User: The target is a bacterial polyketide cyclase/dehydrase.

Target sequence: MGCFNSVVVDAPVNRVWGALRNFHDMSWAADEVECEPVGAYAGNQIGAKRIINGTFYETLVGLDDQARIMRYRIDVGTDSASKDNVQEFVGEIRAVPITEDNTTLVVWTTSWEPSTGAVAEPGDAVYQAMLSELQRSFD

Starting minibinder: SREEAKRRLKATIKAMPSMTDEEVRAEFEEVKAIVDGLTGGDDEAVFLFLLLHILAYNIFQRQLARQ

A model of the two together, with the target as the first chain:
């Protein structure tokens, strides 16, 4: 189960990736997306944690600057390990150069594995909207 | 309006710990109806989509707590 969203950003890939690669810097998103860094790790270190709008507790689990891929998980629940294993939400943001015109394709995918229950998701609209804000930030 | 959407987002996040399950579901449905009425390009959309996403996640968390 998951969502796939993408936009073209009118900027070179390294500029776009520079805006995306800090897990603690959500300034490219809408101004009411609040990001609180937590824990001991910096936003470019595996294990970095953030709280989005007091709601989503997330952990950076992959950062590949060569491939320009950032992977994170949404930490779900504080109950037993079985609940954490059942409702794992993973996000991935990837920046891909479009060499023809020196622009960037940004792809944001989310996935979850509901093995014991289904969770209604409002779809991909929030991710599309945030990617539009990213696009606008380079206008 | 964009300012109304921002106020709603902030107010709902603040109130959510004290809301009943029925109140959260009602707010989710109300926000969803507003979002379904939006046309593309609306400046307020990102805040309402974010709010809808937060409400859906809260409902999910409440469902987990019930087992």
């Amino acid at each position: 189960m998951g969502c796939f969203n993408s936009v073209v950003v009118d900027a070179p890939v390294n500029r776009v990736w520079g805006a995306l690669r800090n897990f603690h810097d959500m300034s490219w998103a809408a101004d009411e997306v609040e990001c609180e860094p937590v824990g001991a790790y910096a936003g470019n270190q595996i294990g970095a944690k953030r709280i989005i709008n007091g709601t989503f507790y997330e952990t950076l689990v992959g950062l590949d600057d060569q491939a320009r891929i950032m992977r994170y998980r949404i930490d779900v629940g504080t109950d037993s390990a079985s609940k954490d294993n059942v409702q794992e939400f993973v996000g991935e943001i990837r920046a891909v150069p479009i060499t023809e015109d020196n622009t960037t394709l940004v792809v944001w995918t989310t996935s979850w594995e509901p093995s014991t229950g289904a969770v209604a998701e409002p779809g991909d609209a929030v991710y599309q909207a945030m990617l539009s804000e990213l696009q606008r930030s380079f206008d | 309006s964009r300012e109304e959407a921002k106020r709603r987002l902030k107010a709902t996040i603040k109130a959510m710990p004290s809301m009943t399950d029925e109140e959260v579901r009602a707010e989710f449905e109300e926000v969803k109806a507003i979002v379904d009425g939006l046309t593309g390009g609306d400046d307020e959309a990102v805040f309402l989509f974010l709010l809808l996403h937060i409400l859906a996640y809260n409902i999910f968390q409440r469902q987990l707590a019930r087992q």

Advisor: All structures and effects on binding here are computed predictions, plausible but not measured.

User: The first step is G40P, at a binder loop glycine with no steady target contact. What would you expect it to do to binding strength?

Advisor: It is predicted to strengthen binding, so this becomes the reference, the design that later mutations build on. P40 rests against target Q128 and A129, and binder K10, I13 and F28 gain contacts too. Proline may stiffen the loop while offering its ring to the target helix.

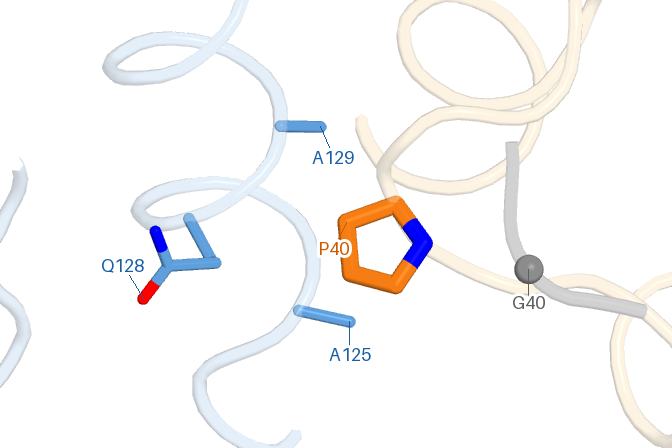
G40P near target A125, Q128 and A129, with the old binder overlaid on the new pose, the old residue gray, the new orange and target residues blue. These views use one predicted model apiece and draw its polar contacts as dashes; the text counts only contacts that most of the models share.

User: Binder K6, in helix 1, forms a salt bridge with target D31 and touches E32. Does K6Y make a better or a worse binder?

Advisor: A far worse one, by prediction. No reliable bound arrangement emerges, so there are no new contacts to read. Losing a positive charge beside acidic residues is a plausible cause.

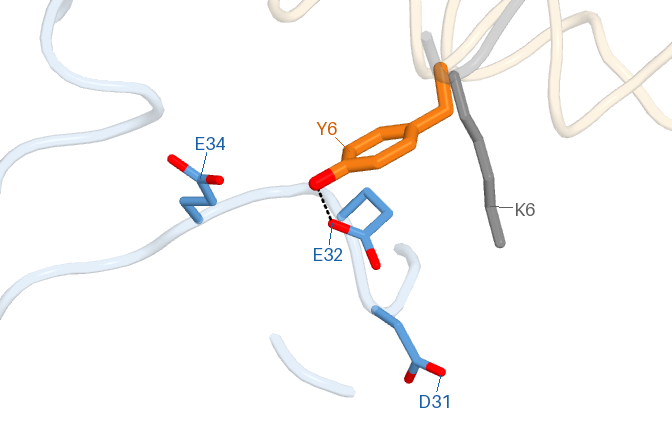
K6Y with target D31, E32 and E34.

User: Binder Y57, in helix 3, lies against target T55, F56 and I74. Would Y57P mature affinity?

Advisor: No, predicted affinity erodes sharply. P57 holds no steady contact, the binder shifts, and its K6 loses the salt bridge to target D31. Proline removes the aromatic ring and probably distorts the helix as well.

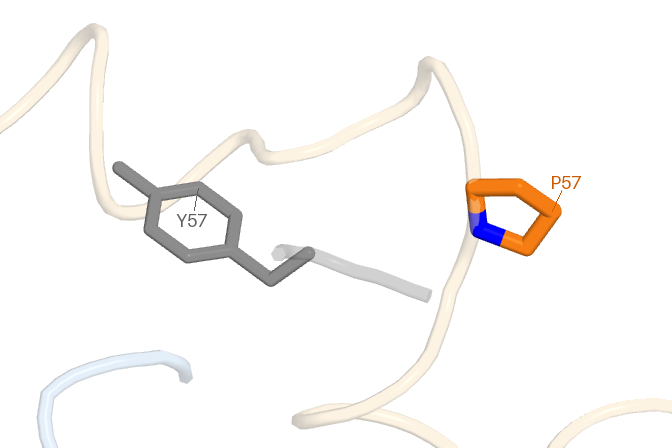
Y57P with the old binder overlaid on the new pose and no target residue near enough to draw.

User: Binder L9, in helix 1, only grazes target E32. How should L9S affect binding?

Advisor: It is expected to weaken it. S9 makes no lasting target contact, and binder K10, F28 and F60 each lose some packing, despite gains by Y57 and F60 elsewhere. Leucine may support the binder's fold better than a small polar residue does.

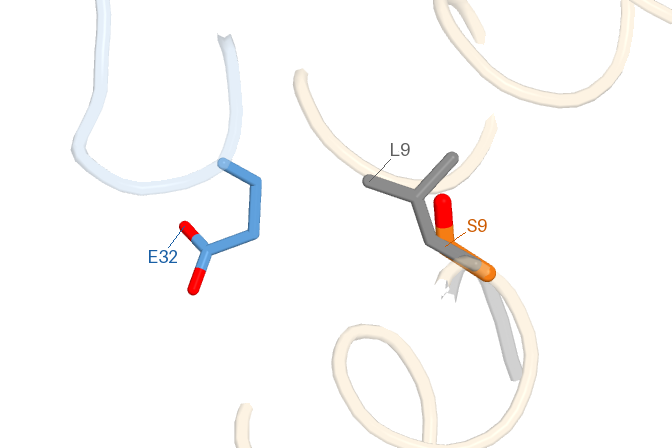
L9S beside target E32.

User: Binder H53, in helix 3, touches target F56, P122 and V126 and hydrogen-bonds to Y127. Is the binder better or worse with H53M?

Advisor: Worse, as modelled. Methionine keeps those packing partners but loses the bond to target Y127, which suggests that hydrophobic bulk alone is not enough here.

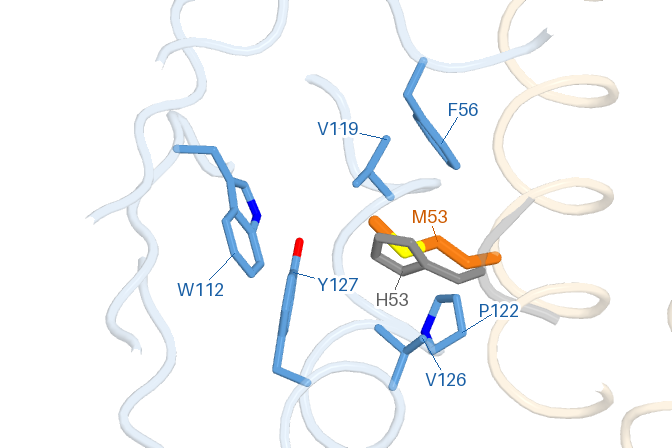
H53M among target F56, P122, V126 and Y127.

User: Would Y57V, replacing the binder ring that meets target T55, F56 and I74, count as affinity maturation?

Advisor: No, computed affinity falls. Valine still meets target T55 and F56 but misses I74, and the binder shifts. As with proline, the side chain seems too short to fill this site.

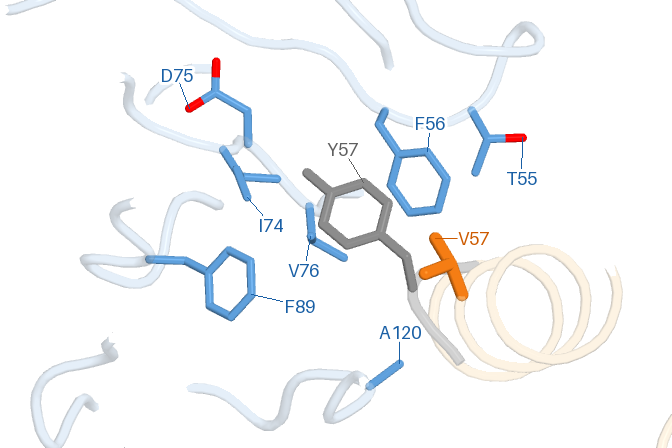
Y57V with target T55, F56, I74 and their neighbours.

User: Binder P40 sits against target Q128 and A129. What do you expect P40W to do to binding?

Advisor: The prediction is weaker binding. Tryptophan keeps both partners and adds target S132, while binder F28 leaves target A120. Proline's advantage probably lies more in shaping the loop than in covering surface.

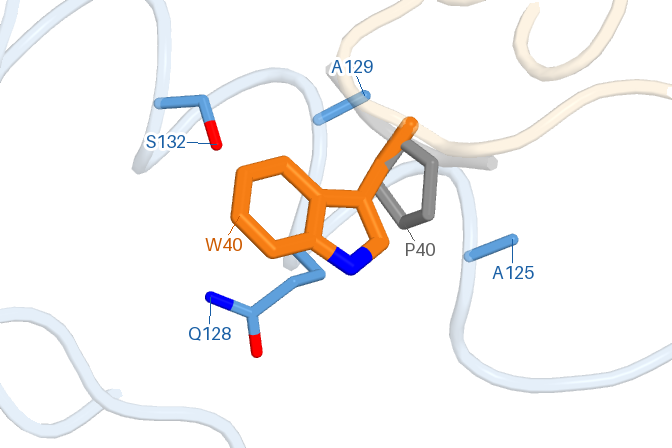
P40W with target A125, Q128, A129 and S132.

User: H53P replaces the binder histidine that bonds to target Y127 and contacts F56, P122 and V126. Does that make a better or a worse binder?

Advisor: A much worse one is predicted, with no dependable placement on the target. Like methionine, proline cannot supply the side-chain hydrogen bond, and it likely kinks the middle of helix 3 too.

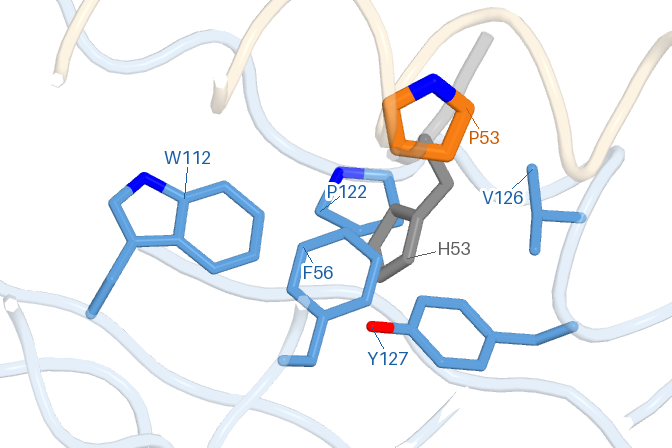
H53P with target F56, P122, V126 and Y127.

User: Binder Q63, late in helix 3, lightly brushes target T116, A118 and V119. Does Q63I mature affinity?

Advisor: No, modelled affinity drops steeply, and the binding geometry becomes uncertain. Such light contacts do not explain so large an effect.

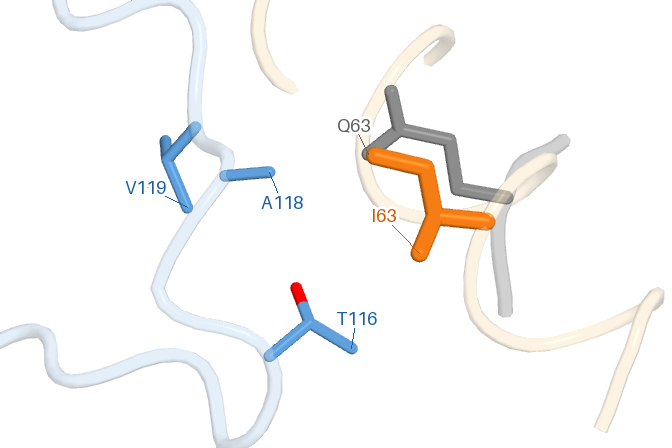
Q63I near target T116, A118 and V119.

User: Binder F49, in helix 3, presses on target A125 and V126. What happens to binding strength with F49A?

Advisor: It is predicted to rise greatly, and F49A joins G40P in the reference. Alanine keeps both partners, and the backbone of binder G41 gains a hydrogen bond to target R136, although binder K10, I13 and P40 lose some packing. A methyl group may let the helices fit together where the ring crowds them.

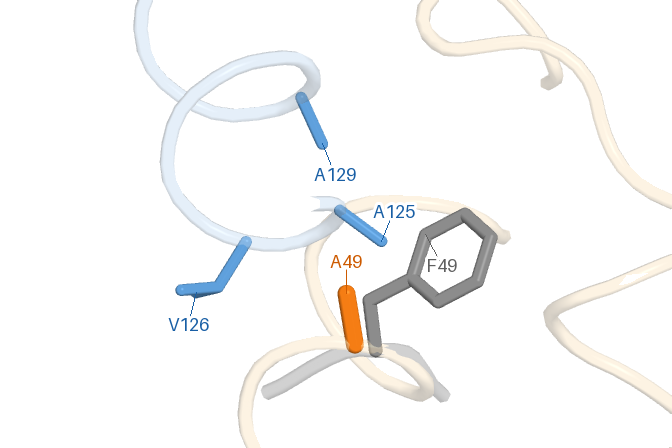
F49A facing target A125, V126 and A129.

User: In this reference, binder R2 in helix 1 forms a salt bridge with target E133, close to the like-charged R136. Is R2K better or worse?

Advisor: Far worse in the prediction. Lysine retains the charge but makes no stable target contact. The bridge probably depends on arginine's longer reach and broad guanidinium group.

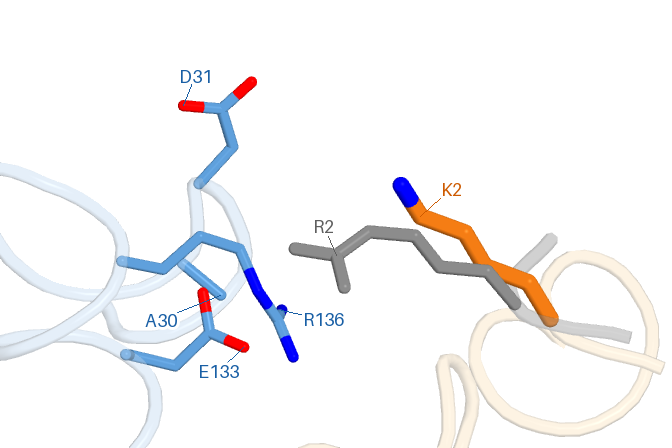
R2K with target A30, D31, E133 and R136.

User: Binder P40 now touches only target Q128. Would P40N be affinity-maturing?

Advisor: No, it lowers predicted affinity, even though asparagine still meets target Q128 and binder H53 gains a hydrogen bond to the backbone of target G123. Proline's lead over glycine, tryptophan and asparagine points to backbone restraint.

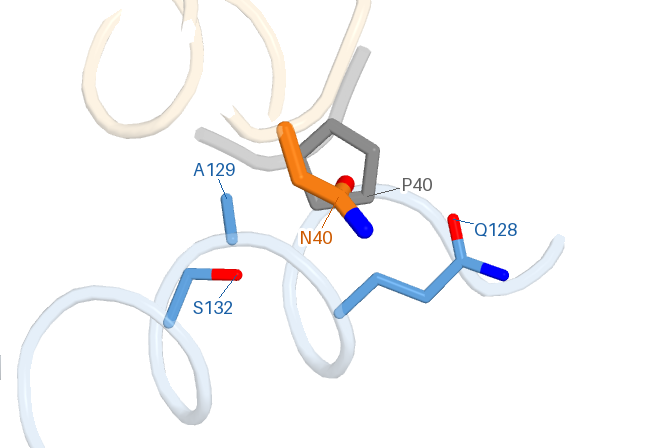
P40N with target Q128, A129 and S132.

User: Q67, at the binder's C-terminus, just skims target N85. What would Q67L do to binding, if anything?

Advisor: Little change is predicted, and the reference stays as it is. Leucine makes a similarly faint contact with target T116, so this end likely contributes little.

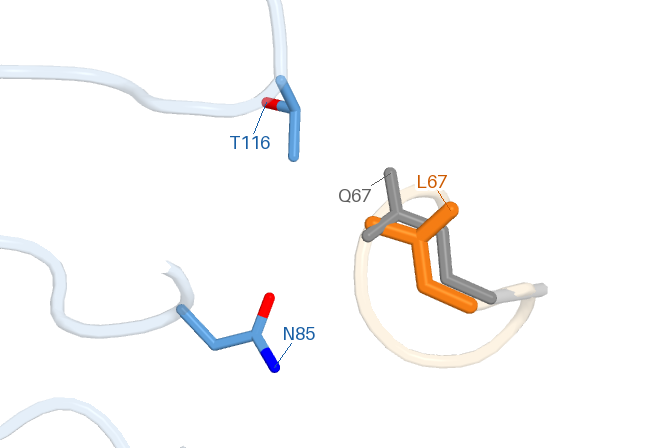
Q67L near target N85 and T116.

User: Binder F28, in helix 2, covers target A120 and P122. Does F28R improve or worsen the binder?

Advisor: It is predicted to worsen it greatly, leaving no trustworthy picture of the complex. A charged side chain presumably suits this nonpolar patch poorly.

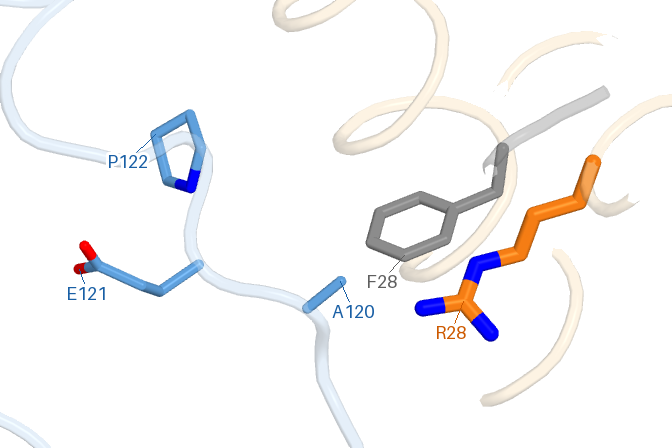
F28R beside target A120, E121 and P122.

User: Binder Q63 now has just a glancing contact with target V119. Does Q63T mature affinity?

Advisor: No, computed affinity stays about flat, and the mutation is not kept. Threonine has no persistent target contact, so glutamine seems dispensable. Why isoleucine fares so differently, on an earlier reference, is unclear.

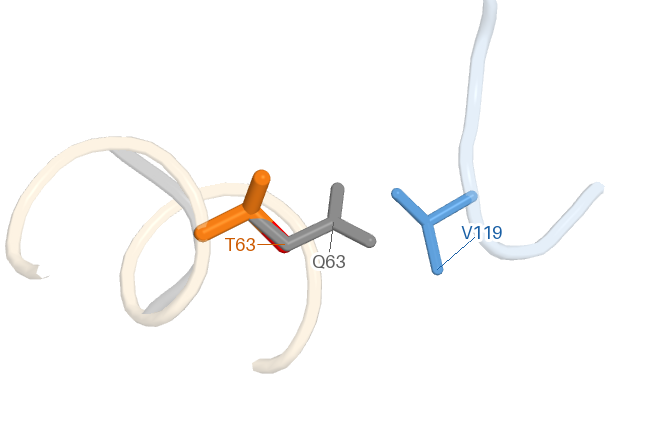
Q63T near target V119.

User: Binder L52, in helix 3, leans on target P122. How would L52V change binding strength?

Advisor: Hardly at all, by prediction, so the reference keeps L52. Valine still reaches target P122, which binder K32 now touches too. A smaller hydrophobic residue appears sufficient.

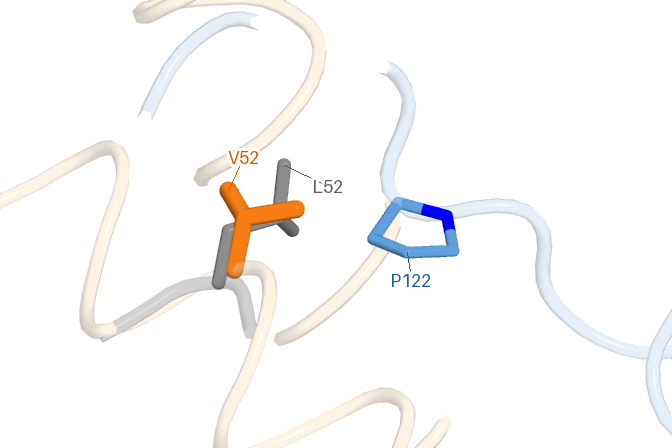
L52V beside target P122.

User: Binder F47, early in helix 3, contacts target A30 and E32. Does F47P give a better or a worse binder?

Advisor: A far better one is predicted, and it becomes the reference. P47 touches only target E32. Binder R2 gains a salt bridge to that glutamate as binder K10 loses its own, and binder I54 meets target N53. Proline is often tolerated in a helix's first turn, and removing the bulky ring may improve the fit.

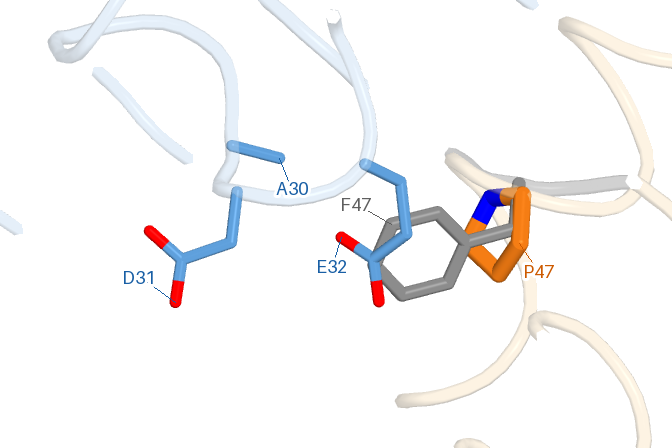
F47P with target A30, D31 and E32.

User: Binder L50, in helix 3, nestles among target V33, N53 and V126. Would L50E mature affinity?

Advisor: No, expected affinity declines. Glutamate hydrogen-bonds to target N53 but gives up the packing against both valines. That bond probably cannot repay the cost of placing a charge in a largely hydrophobic site.

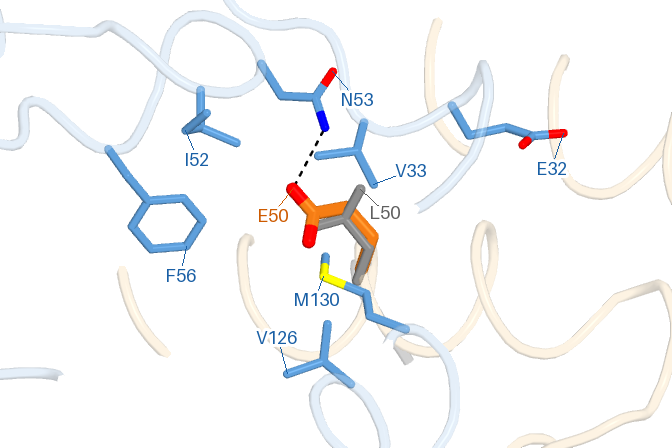
L50E among target V33, N53, V126 and their neighbours.

User: Which design comes out best, and what does this target want from a binder?

Advisor: The best carries G40P, F47P and F49A, and is predicted to bind far better than the start.

Its sequence: SREEAKRRLKATIKAMPSMTDEEVRAEFEEVKAIVDGLTPGDDEAVPLALLLHILAYNIFQRQLARQ

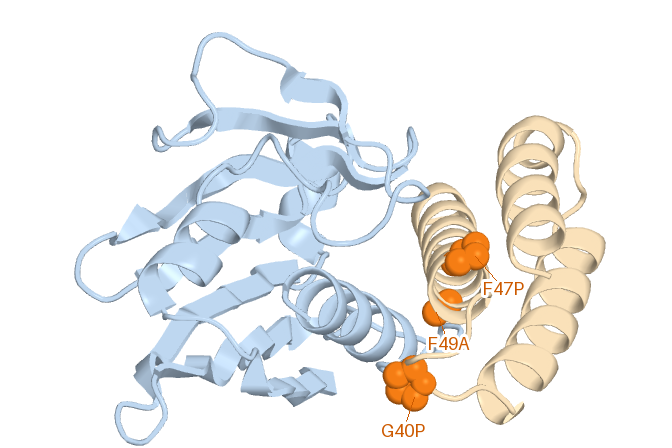
The whole final complex, with the target pale blue, the binder pale orange and side chains that differ from the start as orange spheres.

The predictions favor an interface centred on binder helix 3, with hydrophobic L50 against target V33 and V126, H53 hydrogen-bonding to target Y127, and a large aromatic at 57 reaching target I74. Binder V46, I54 and F60 also pack there, though no step tests them. From the other helices, they favor nonpolar F28 over target A120 and P122, R2 pairing with target E32 and E133, and K6 beside target E32.

They also favor compact residues in particular binder positions: proline in the loop at 40 and near the helix start at 47, and alanine at 49 facing the target helix. They disfavor proline deeper in helix 3 at 53 or 57, arginine at 28, glutamate at 50, serine at 9, isoleucine at 63, and even the conservative swap to lysine at 2.